# Fitting a nanobody to a CRM domain protein

How does a binder cover a surface where greasy side chains sit among charged and polar ones? Burying a leucine is favorable, but a polar group stripped of water needs a new partner. That is the problem posed by our target, a CRM domain-containing protein from Desulfobulbaceae.

Here is the target: MNMTEQAPPSLDLTSGQKKSLRSLGHHLEPVVHVGKEGFSPALLKSMDAALKAHELIKIKLGQNCPVERNAAGPELARMSGAALVQVIGRMILLFRPNPELSQGKRIVV

And here is the starting nanobody: QWQLVESGGGLVQAGGSLRLSCTASGFTVGEVLMGWYRQTAGNEREWVAFIDESGSTTYADSVEGRFTISRDNAKNTVYLQMNSLKPEDTAVYYCAAHDFESRIRRITTYWGQGTPVTVSS

The predicted pose of the binder on its target:
């Protein structure tokens, strides 16, 4: 992951937008798992691909993940340029809009 | 073949009430997350309310306390009761069904054609 790469603009979600995203996210299965290697370059690449494809993704922190649970959500959001929508236990919900997706794949907030 | 047909829009005075209906075909409204969205001229469509499979409801801050989403499974229909309407509620209102393809981890949203609501002062 290149920290100087063109990150998407900062995303400020209203409380209502987060509310809708949390409702949608309740139905999602995790697509990215963080294991014993923590925040590896491979993980960051996987997250970027998932956010580009789906905009709203759920990440599961494995029990062997070395990153502190309270810090993981905010750090993953920062590293991916996504908004942190929700943290429940070991589940993290991130949202990063992708205007290049077709209308049917874009999530409306 | 998922289809959604909205009805019930129209012109109403500020402070008034209106009930929108959304009748579904091709699927059962009680088995998916159903929602209402709205769009004002020149703006992106915005979320208004959800009702999930269990009947739990969620509302945008701007409408909470004034709007009620509900469902009649026998008629395969979702409603939006809109009370204490304000001119800023003027929009085209869209019914939406959210299909979750769990194995693909994808949300596909199906839309109706929309029903216009105008709230005059």
């Amino acid at each position: 992951m290149n920290m100087t790469e063109q990150a998407p603009p900062s995303l400020d979600l209203t409380s209502g937008q987060k509310k809708s995203l949390r409702s949608l996210g309740h139905h999602l299965e995790p697509v990215v798992h963080v294991g014993k290697e923590g925040f590896s370059p491979a993980l960051l690449k996987s997250m970027d691909a998932a956010l580009k494809a789906h905009e709203l993704i759920k990440i599961k922190l494995g029990q062997n993940c070395p990153v502190e649970r309270n810090a993981a959500g905010p750090e993953l959001a920062r590293m991916s340029g996504a908004a942190l929508v929700q943290v429940i236990g070991r589940m993290i919900l991130l949202f990063r809009p992708n205007p290049e997706l077709s209308q049917g794949k874009r999530i409306v907030v | 073949q998922w289809q959604l047909v909205e009805s019930g829009g129209g012109l109403v005075q500020a402070g008034g009430s209106l009930r929108l209906s959304c009748t579904a075909s091709g699927f059962t409204v009680g088995e998916v997350l159903m929602g209402w969205y709205r769009q004002t001229a020149g703006n992106e469509r915005e979320w208004v309310a959800f009702i999930d499979e269990s009947g739990s409801t969620t509302y945008a801050d701007s409408v909470e306390g004034r709007f009620t989403i509900s469902r009649d499974n026998a008629k395969n229909t979702v409603y939006l009761q809109m009370n204490s309407l304000k001119p800023e509620d003027t929009a085209v209102y869209y019914c939406a069904a959210h299909d979750f393809e769990s194995r693909i981890r994808r949300i596909t949203t199906y839309w109706g054609q929309g029903t216009p609501v105008t709230v005059s002062s």

Structures and outcomes alike are computed, so experiments might tell a different story. Numbering is sequential along each chain, with no antibody scheme. We make each variant from the working design, the best so far, and compare the two.

## 1. Phe50 to Val

We begin in the binder's CDR2 loop, where Phe50 lies against the target's helical Ser20, Ser23 and Leu24. According to the prediction, the valine variant binds worse than the working design. Valine only grazes Ser23, and two binder contacts with target His27 disappear. It is probably too short.

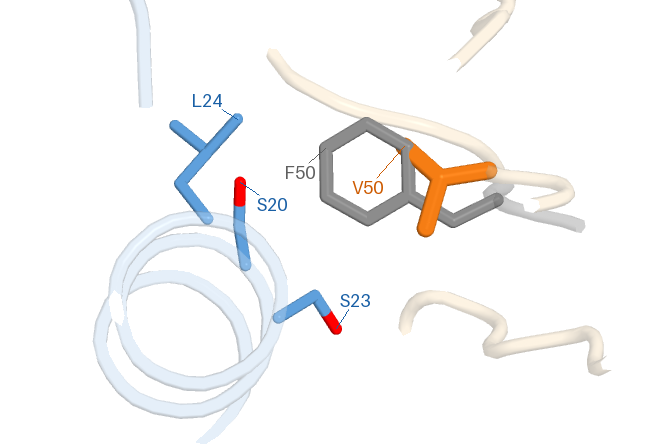
Phe50 (gray) to Val (orange), with target Ser20, Ser23 and Leu24 in blue. In every panel, a dashed line is a polar contact in that particular model; a bond that most other predictions lack is treated as absent in the text.

## 2. Phe50 to Thr

Now threonine replaces the same ring on that helix. The change is predicted to hurt. Again only a glancing contact with target Ser23 remains, and binder Trp47 loses its backbone hydrogen bond to target Val109. A hydroxyl apparently cannot make up for the missing bulk.

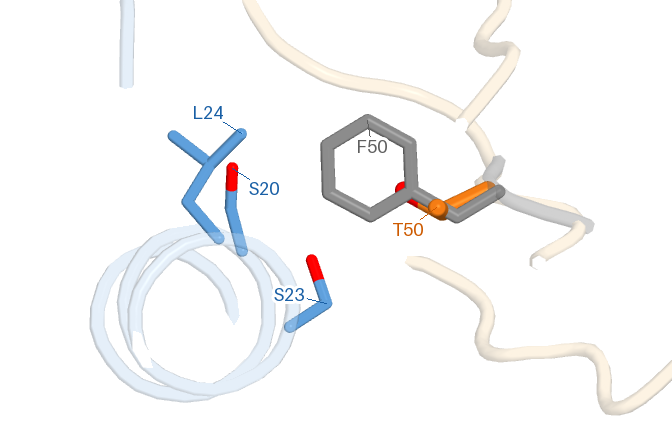
Phe50 to Thr, with target Ser20, Ser23 and Leu24.

## 3. Phe50 to Ile and Phe100 to Thr

This design changes both Phe50 and CDR3's Phe100, which covers target Leu24, His27 and Leu28. Predicted binding deteriorates. Ile50 reaches only Leu24, while Thr100 just brushes Leu24 and His27. Lost packing is the likely cause, though we cannot divide the blame.

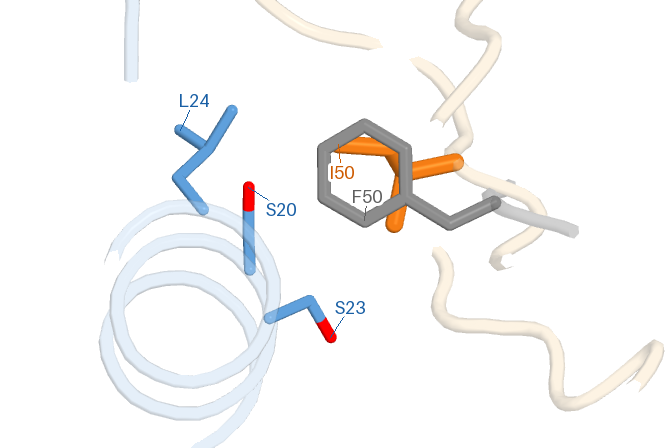
Phe50 to Ile, with target Ser20, Ser23 and Leu24.

## 4. Phe100 to Met

Here Phe100 alone changes, putting a flexible chain in place of the ring over target Leu24, His27 and Leu28. Relative to the working design, the mutation seems to leave modelled complex formation unaffected. Methionine holds only Leu28, which suggests the ring is not essential. We keep phenylalanine, since ties are not carried forward.

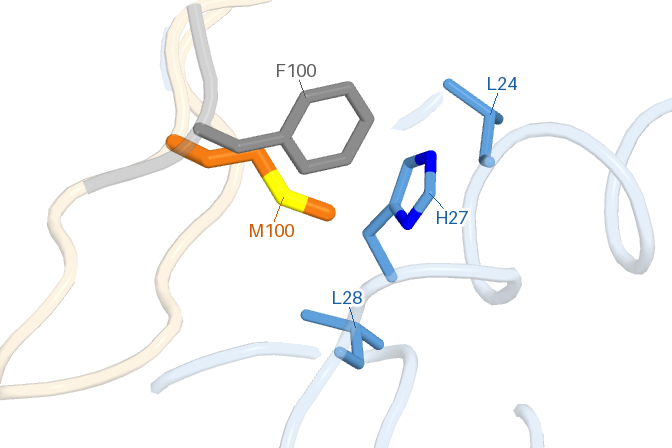
Phe100 to Met, with target Leu24, His27 and Leu28.

## 5. Ser102 to Thr

The binder's Ser102, in CDR3, has no lasting contact with the target. The threonine variant is predicted to bind no differently. It finds no steady partner either, so the extra methyl presumably has nothing to cover.

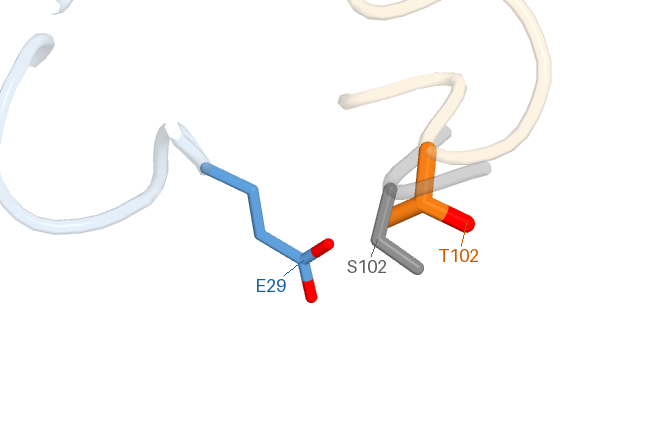
Binder Ser102 to Thr, with target Glu29.

## 6. Ile107 to Leu

Further along CDR3, Ile107 rests on target Leu24 and Leu28. Changing it to leucine seems to do nothing to computed binding. Leucine keeps Leu24 and lets go of Leu28, so a similar hydrophobic shape may be enough.

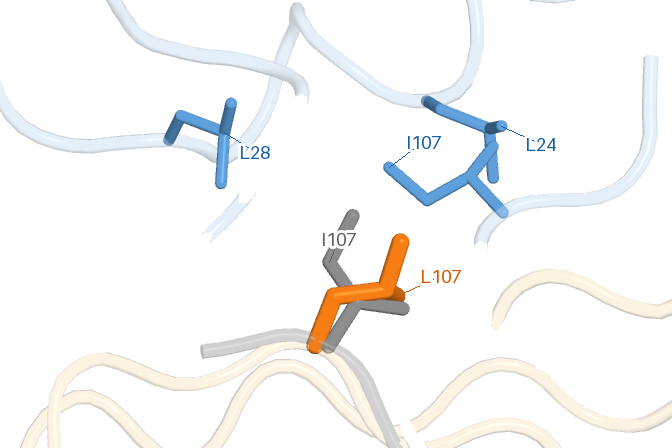
Binder Ile107 to Leu, with the target's Leu24, Leu28 and Ile107.

## 7. Thr58 to Lys

Back in CDR2, Thr58 leans on target Lys19. With lysine there, predicted binding falls below the working design's. The new side chain only skims target Ser23, and binder Leu33 and Glu53 lose their hold on the helix. Repulsion between the two lysines is a plausible reason.

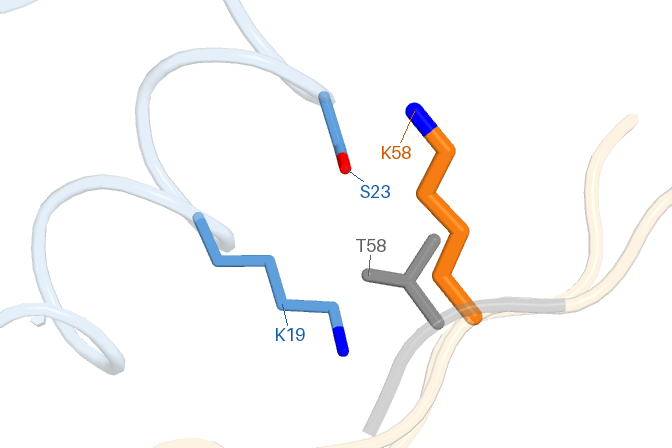
Thr58 to Lys, with target Lys19 and Ser23.

## 8. His98 to Glu

His98, in CDR3, sits against target Leu24. In the model, glutamate seems to strongly disfavor complex formation. The variant cannot be placed reliably, so we have no new contacts to read. One possibility is the cost of burying a carboxylate against leucine.

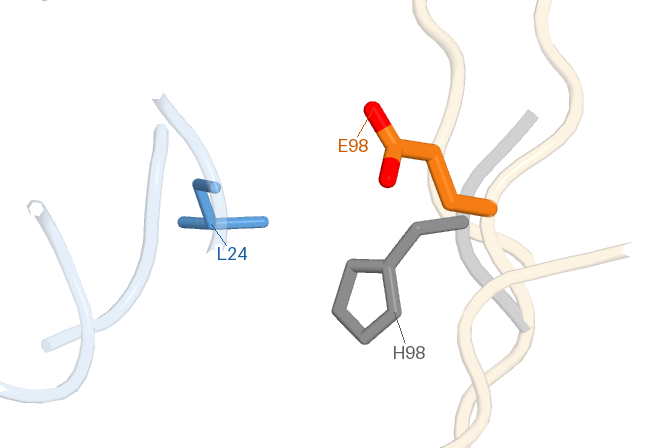
His98 to Glu, with target Leu24 and the variant laid onto the earlier design's pose.

## 9. Leu33 to Asp

In CDR1, Leu33 touches target Leu24 and His27. According to the prediction, the aspartate variant binds far worse. Aspartate hardly reaches target Ser23 and His27, the nanobody shifts, and hydrogen bonds to target Val109 and Ser15 break. A short, charged group probably suits this hydrophobic spot poorly.

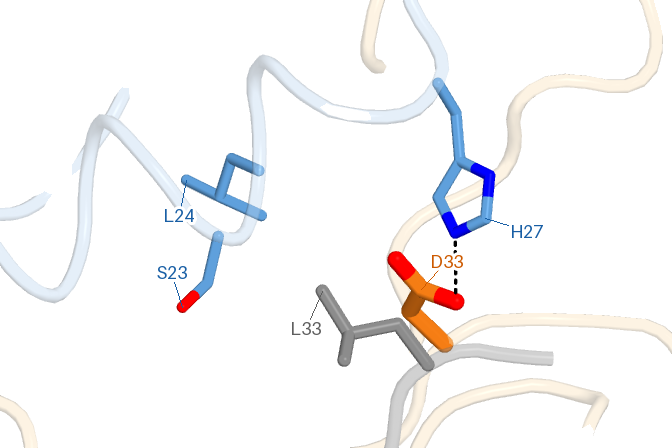
Leu33 to Asp, with target Ser23, Leu24 and His27.

## 10. Arg103 to Gly and Thr108 to Tyr

Both mutations lie in CDR3, where Arg103 has no steady partner and Thr108 grazes target Gly104. The pair is predicted to help. Tyr108 lies against target Gly104 and Lys105, while Gly103 makes no lasting contact. The ring's broader surface may be responsible, but so may lost charge or added flexibility. Both mutations enter the working design.

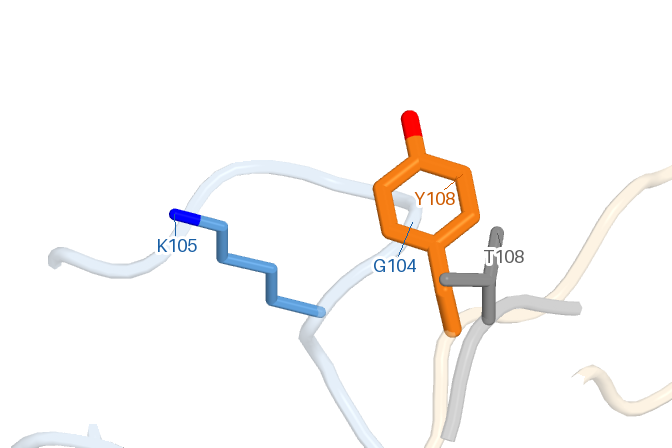
Thr108 to Tyr, with target Gly104 and Lys105.

## 11. Phe50 to Thr

On this new background, threonine again replaces the ring covering target Ser20, Ser23 and Leu24. Computed binding deteriorates. As before, threonine scarcely meets Ser23, suggesting that the CDR3 mutations do not remove the need for packing here.

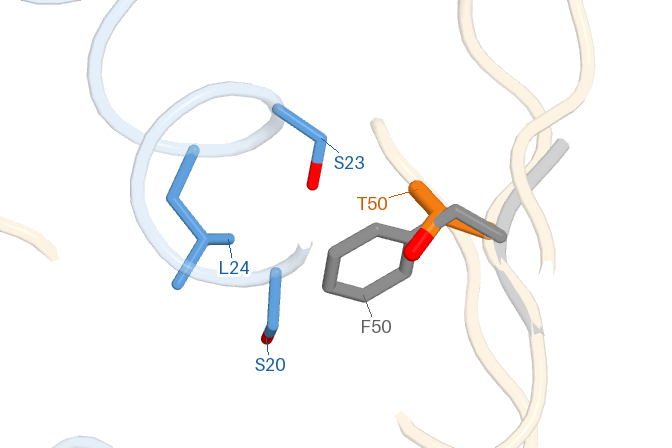
Phe50 to Thr, beside target Ser20, Ser23 and Leu24.

## 12. Phe100 to Thr and Arg106 to Leu

In CDR3, Phe100 covers target Leu24, His27 and Leu28, and Arg106 touches target His54. Together, the mutations seem to leave predicted complex formation about the same. Thr100 makes only faint contact, Leu106 keeps His54, and binder Leu33 picks up target Ser23. Both changes may be harmless, or they may offset each other. Neither is kept.

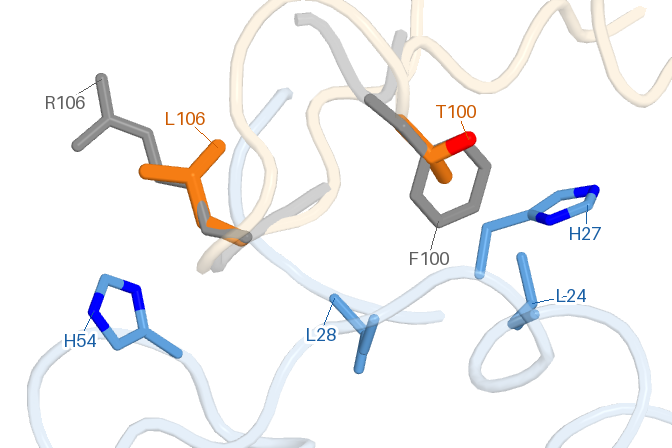
Binder Phe100 to Thr and Arg106 to Leu, with target Leu24, His27, Leu28 and His54.

## 13. Glu53 to His and Thr109 to Asp

CDR2's Glu53 hydrogen-bonds to target His27, and CDR3's Thr109 pairs backbone to backbone with target Gly104. This variant is predicted to bind far worse than the working design. Asp109 keeps its backbone bond, but His53 has no steady partner, and binder Trp47 loses its bond to target Val109. Losing the His27 bond may matter, although neither mutation is tested alone.

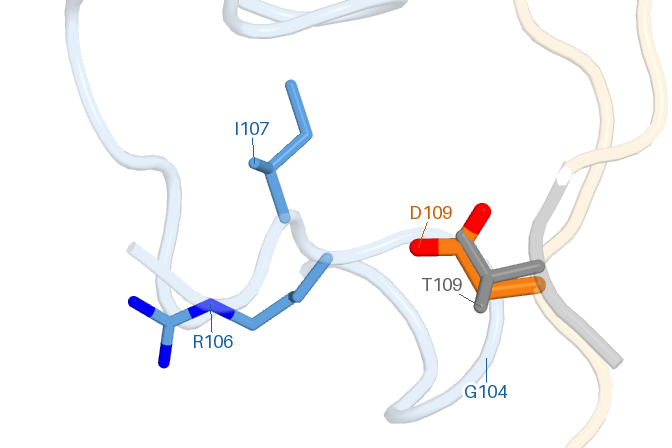
Thr109 to Asp, with the target's Gly104, Arg106 and Ile107.

## 14. Tyr108 to Trp

Now a larger ring replaces binder Tyr108 against target Gly104 and Lys105. The change seems to hurt predicted binding. Tryptophan touches the same residues, so the contacts do not explain the result. Tyrosine stays.

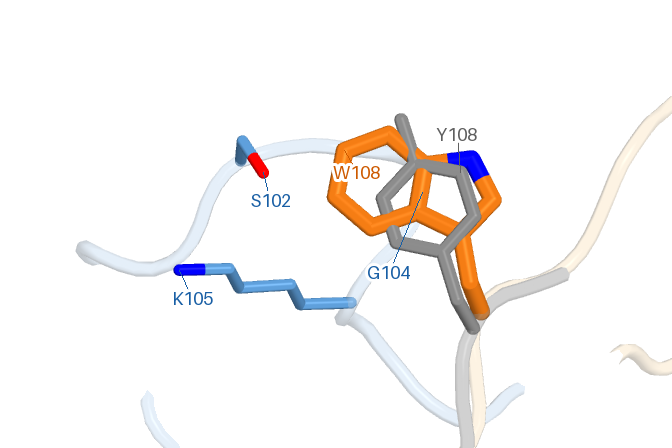
Tyr108 to Trp, with the target's Ser102, Gly104 and Lys105.

## 15. Arg105 to Tyr

CDR3's Arg105 rests on Val31, in a target loop. With tyrosine, modelled binding holds steady. The ring keeps Val31 and adds target Pro30, so extra contact apparently need not bring a gain.

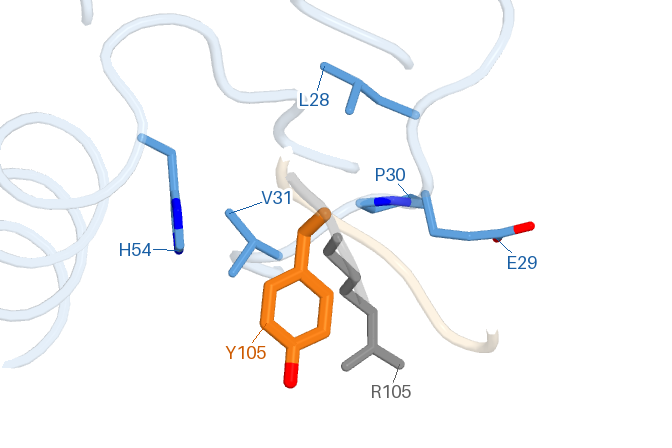
Arg105 to Tyr, with target Leu28, Glu29, Pro30, Val31 and His54.

## 16. Arg105 to Lys and Arg106 to Ser

These neighboring binder arginines touch target Val31 and His54, respectively. Relative to the working design, the mutations seem to leave computed complex formation unaffected. Lysine and serine keep those partners, suggesting that neither contact requires arginine. The working design is unchanged.

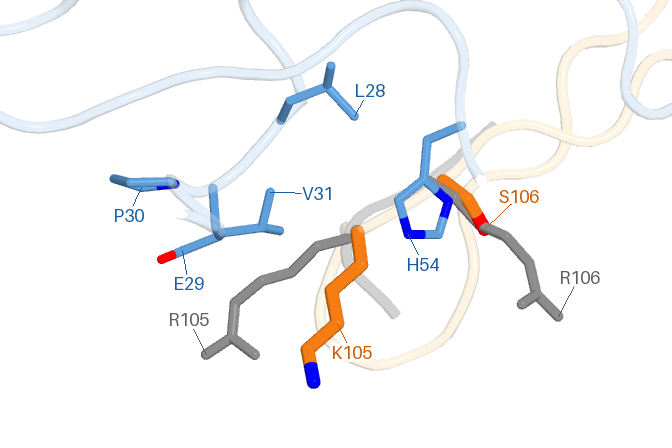
Binder Arg105 to Lys and Arg106 to Ser, with target Leu28, Glu29, Pro30, Val31 and His54.

## 17. Ile104 to Gly

CDR3's Ile104 has no steady target contact, and glycine removes its side chain altogether. According to the prediction, this variant binds better. The binder's Gly104 forms a backbone-to-backbone hydrogen bond with target Glu29, and binder Arg45 regains a contact with target Val108 that was lost in design 10. Glycine's freedom probably lets the loop bend toward its partner. We keep it.

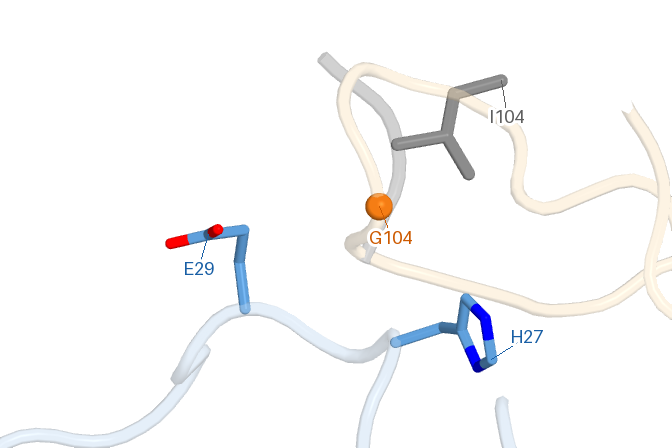
Ile104 to Gly, with target His27 and Glu29 and the old binder laid onto the new pose.

## What this target wants

The best design of the series carries Arg103 to Gly, Ile104 to Gly and Thr108 to Tyr. It is predicted to bind far better than the start, with a confidently modelled interface.

Here is its sequence: QWQLVESGGGLVQAGGSLRLSCTASGFTVGEVLMGWYRQTAGNEREWVAFIDESGSTTYADSVEGRFTISRDNAKNTVYLQMNSLKPEDTAVYYCAAHDFESGGRRIYTYWGQGTPVTVSS

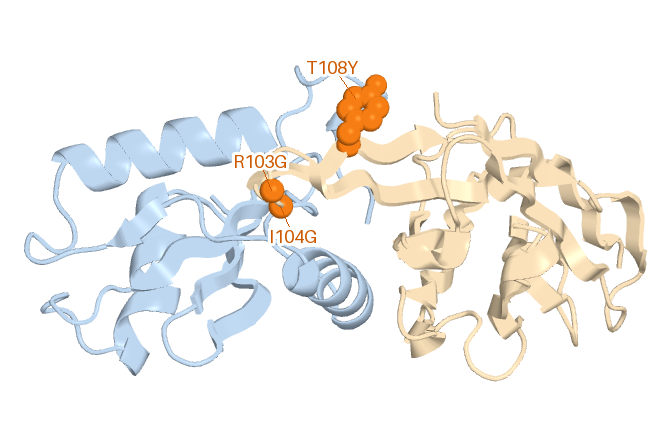
The final complex, with the target pale blue, the binder pale orange and the changed side chains as orange spheres.

So what do the predictions favor? First, cover target Leu24 and its neighbors with the binder's Leu33, Phe50 and His98, backed by isoleucine or leucine at 107. Around that patch, the favored design pairs binder Glu53 with target His27, and binder Asp61 and Glu64 with target Lys19. Framework Tyr37, Trp47 and Trp111 hold the target's tail, though they, like Asp61 and Glu64, are never varied.

In CDR3, the predictions favor glycine at 104 for a backbone bond, and tyrosine over tryptophan at 108, alongside glycine at 103. Binder positions 100, 102, 105 and 106 appear more forgiving. The things to avoid, by these predictions, are small side chains at 50, acids at 33 or 98, lysine at 58, and the combination of His53 with Asp109.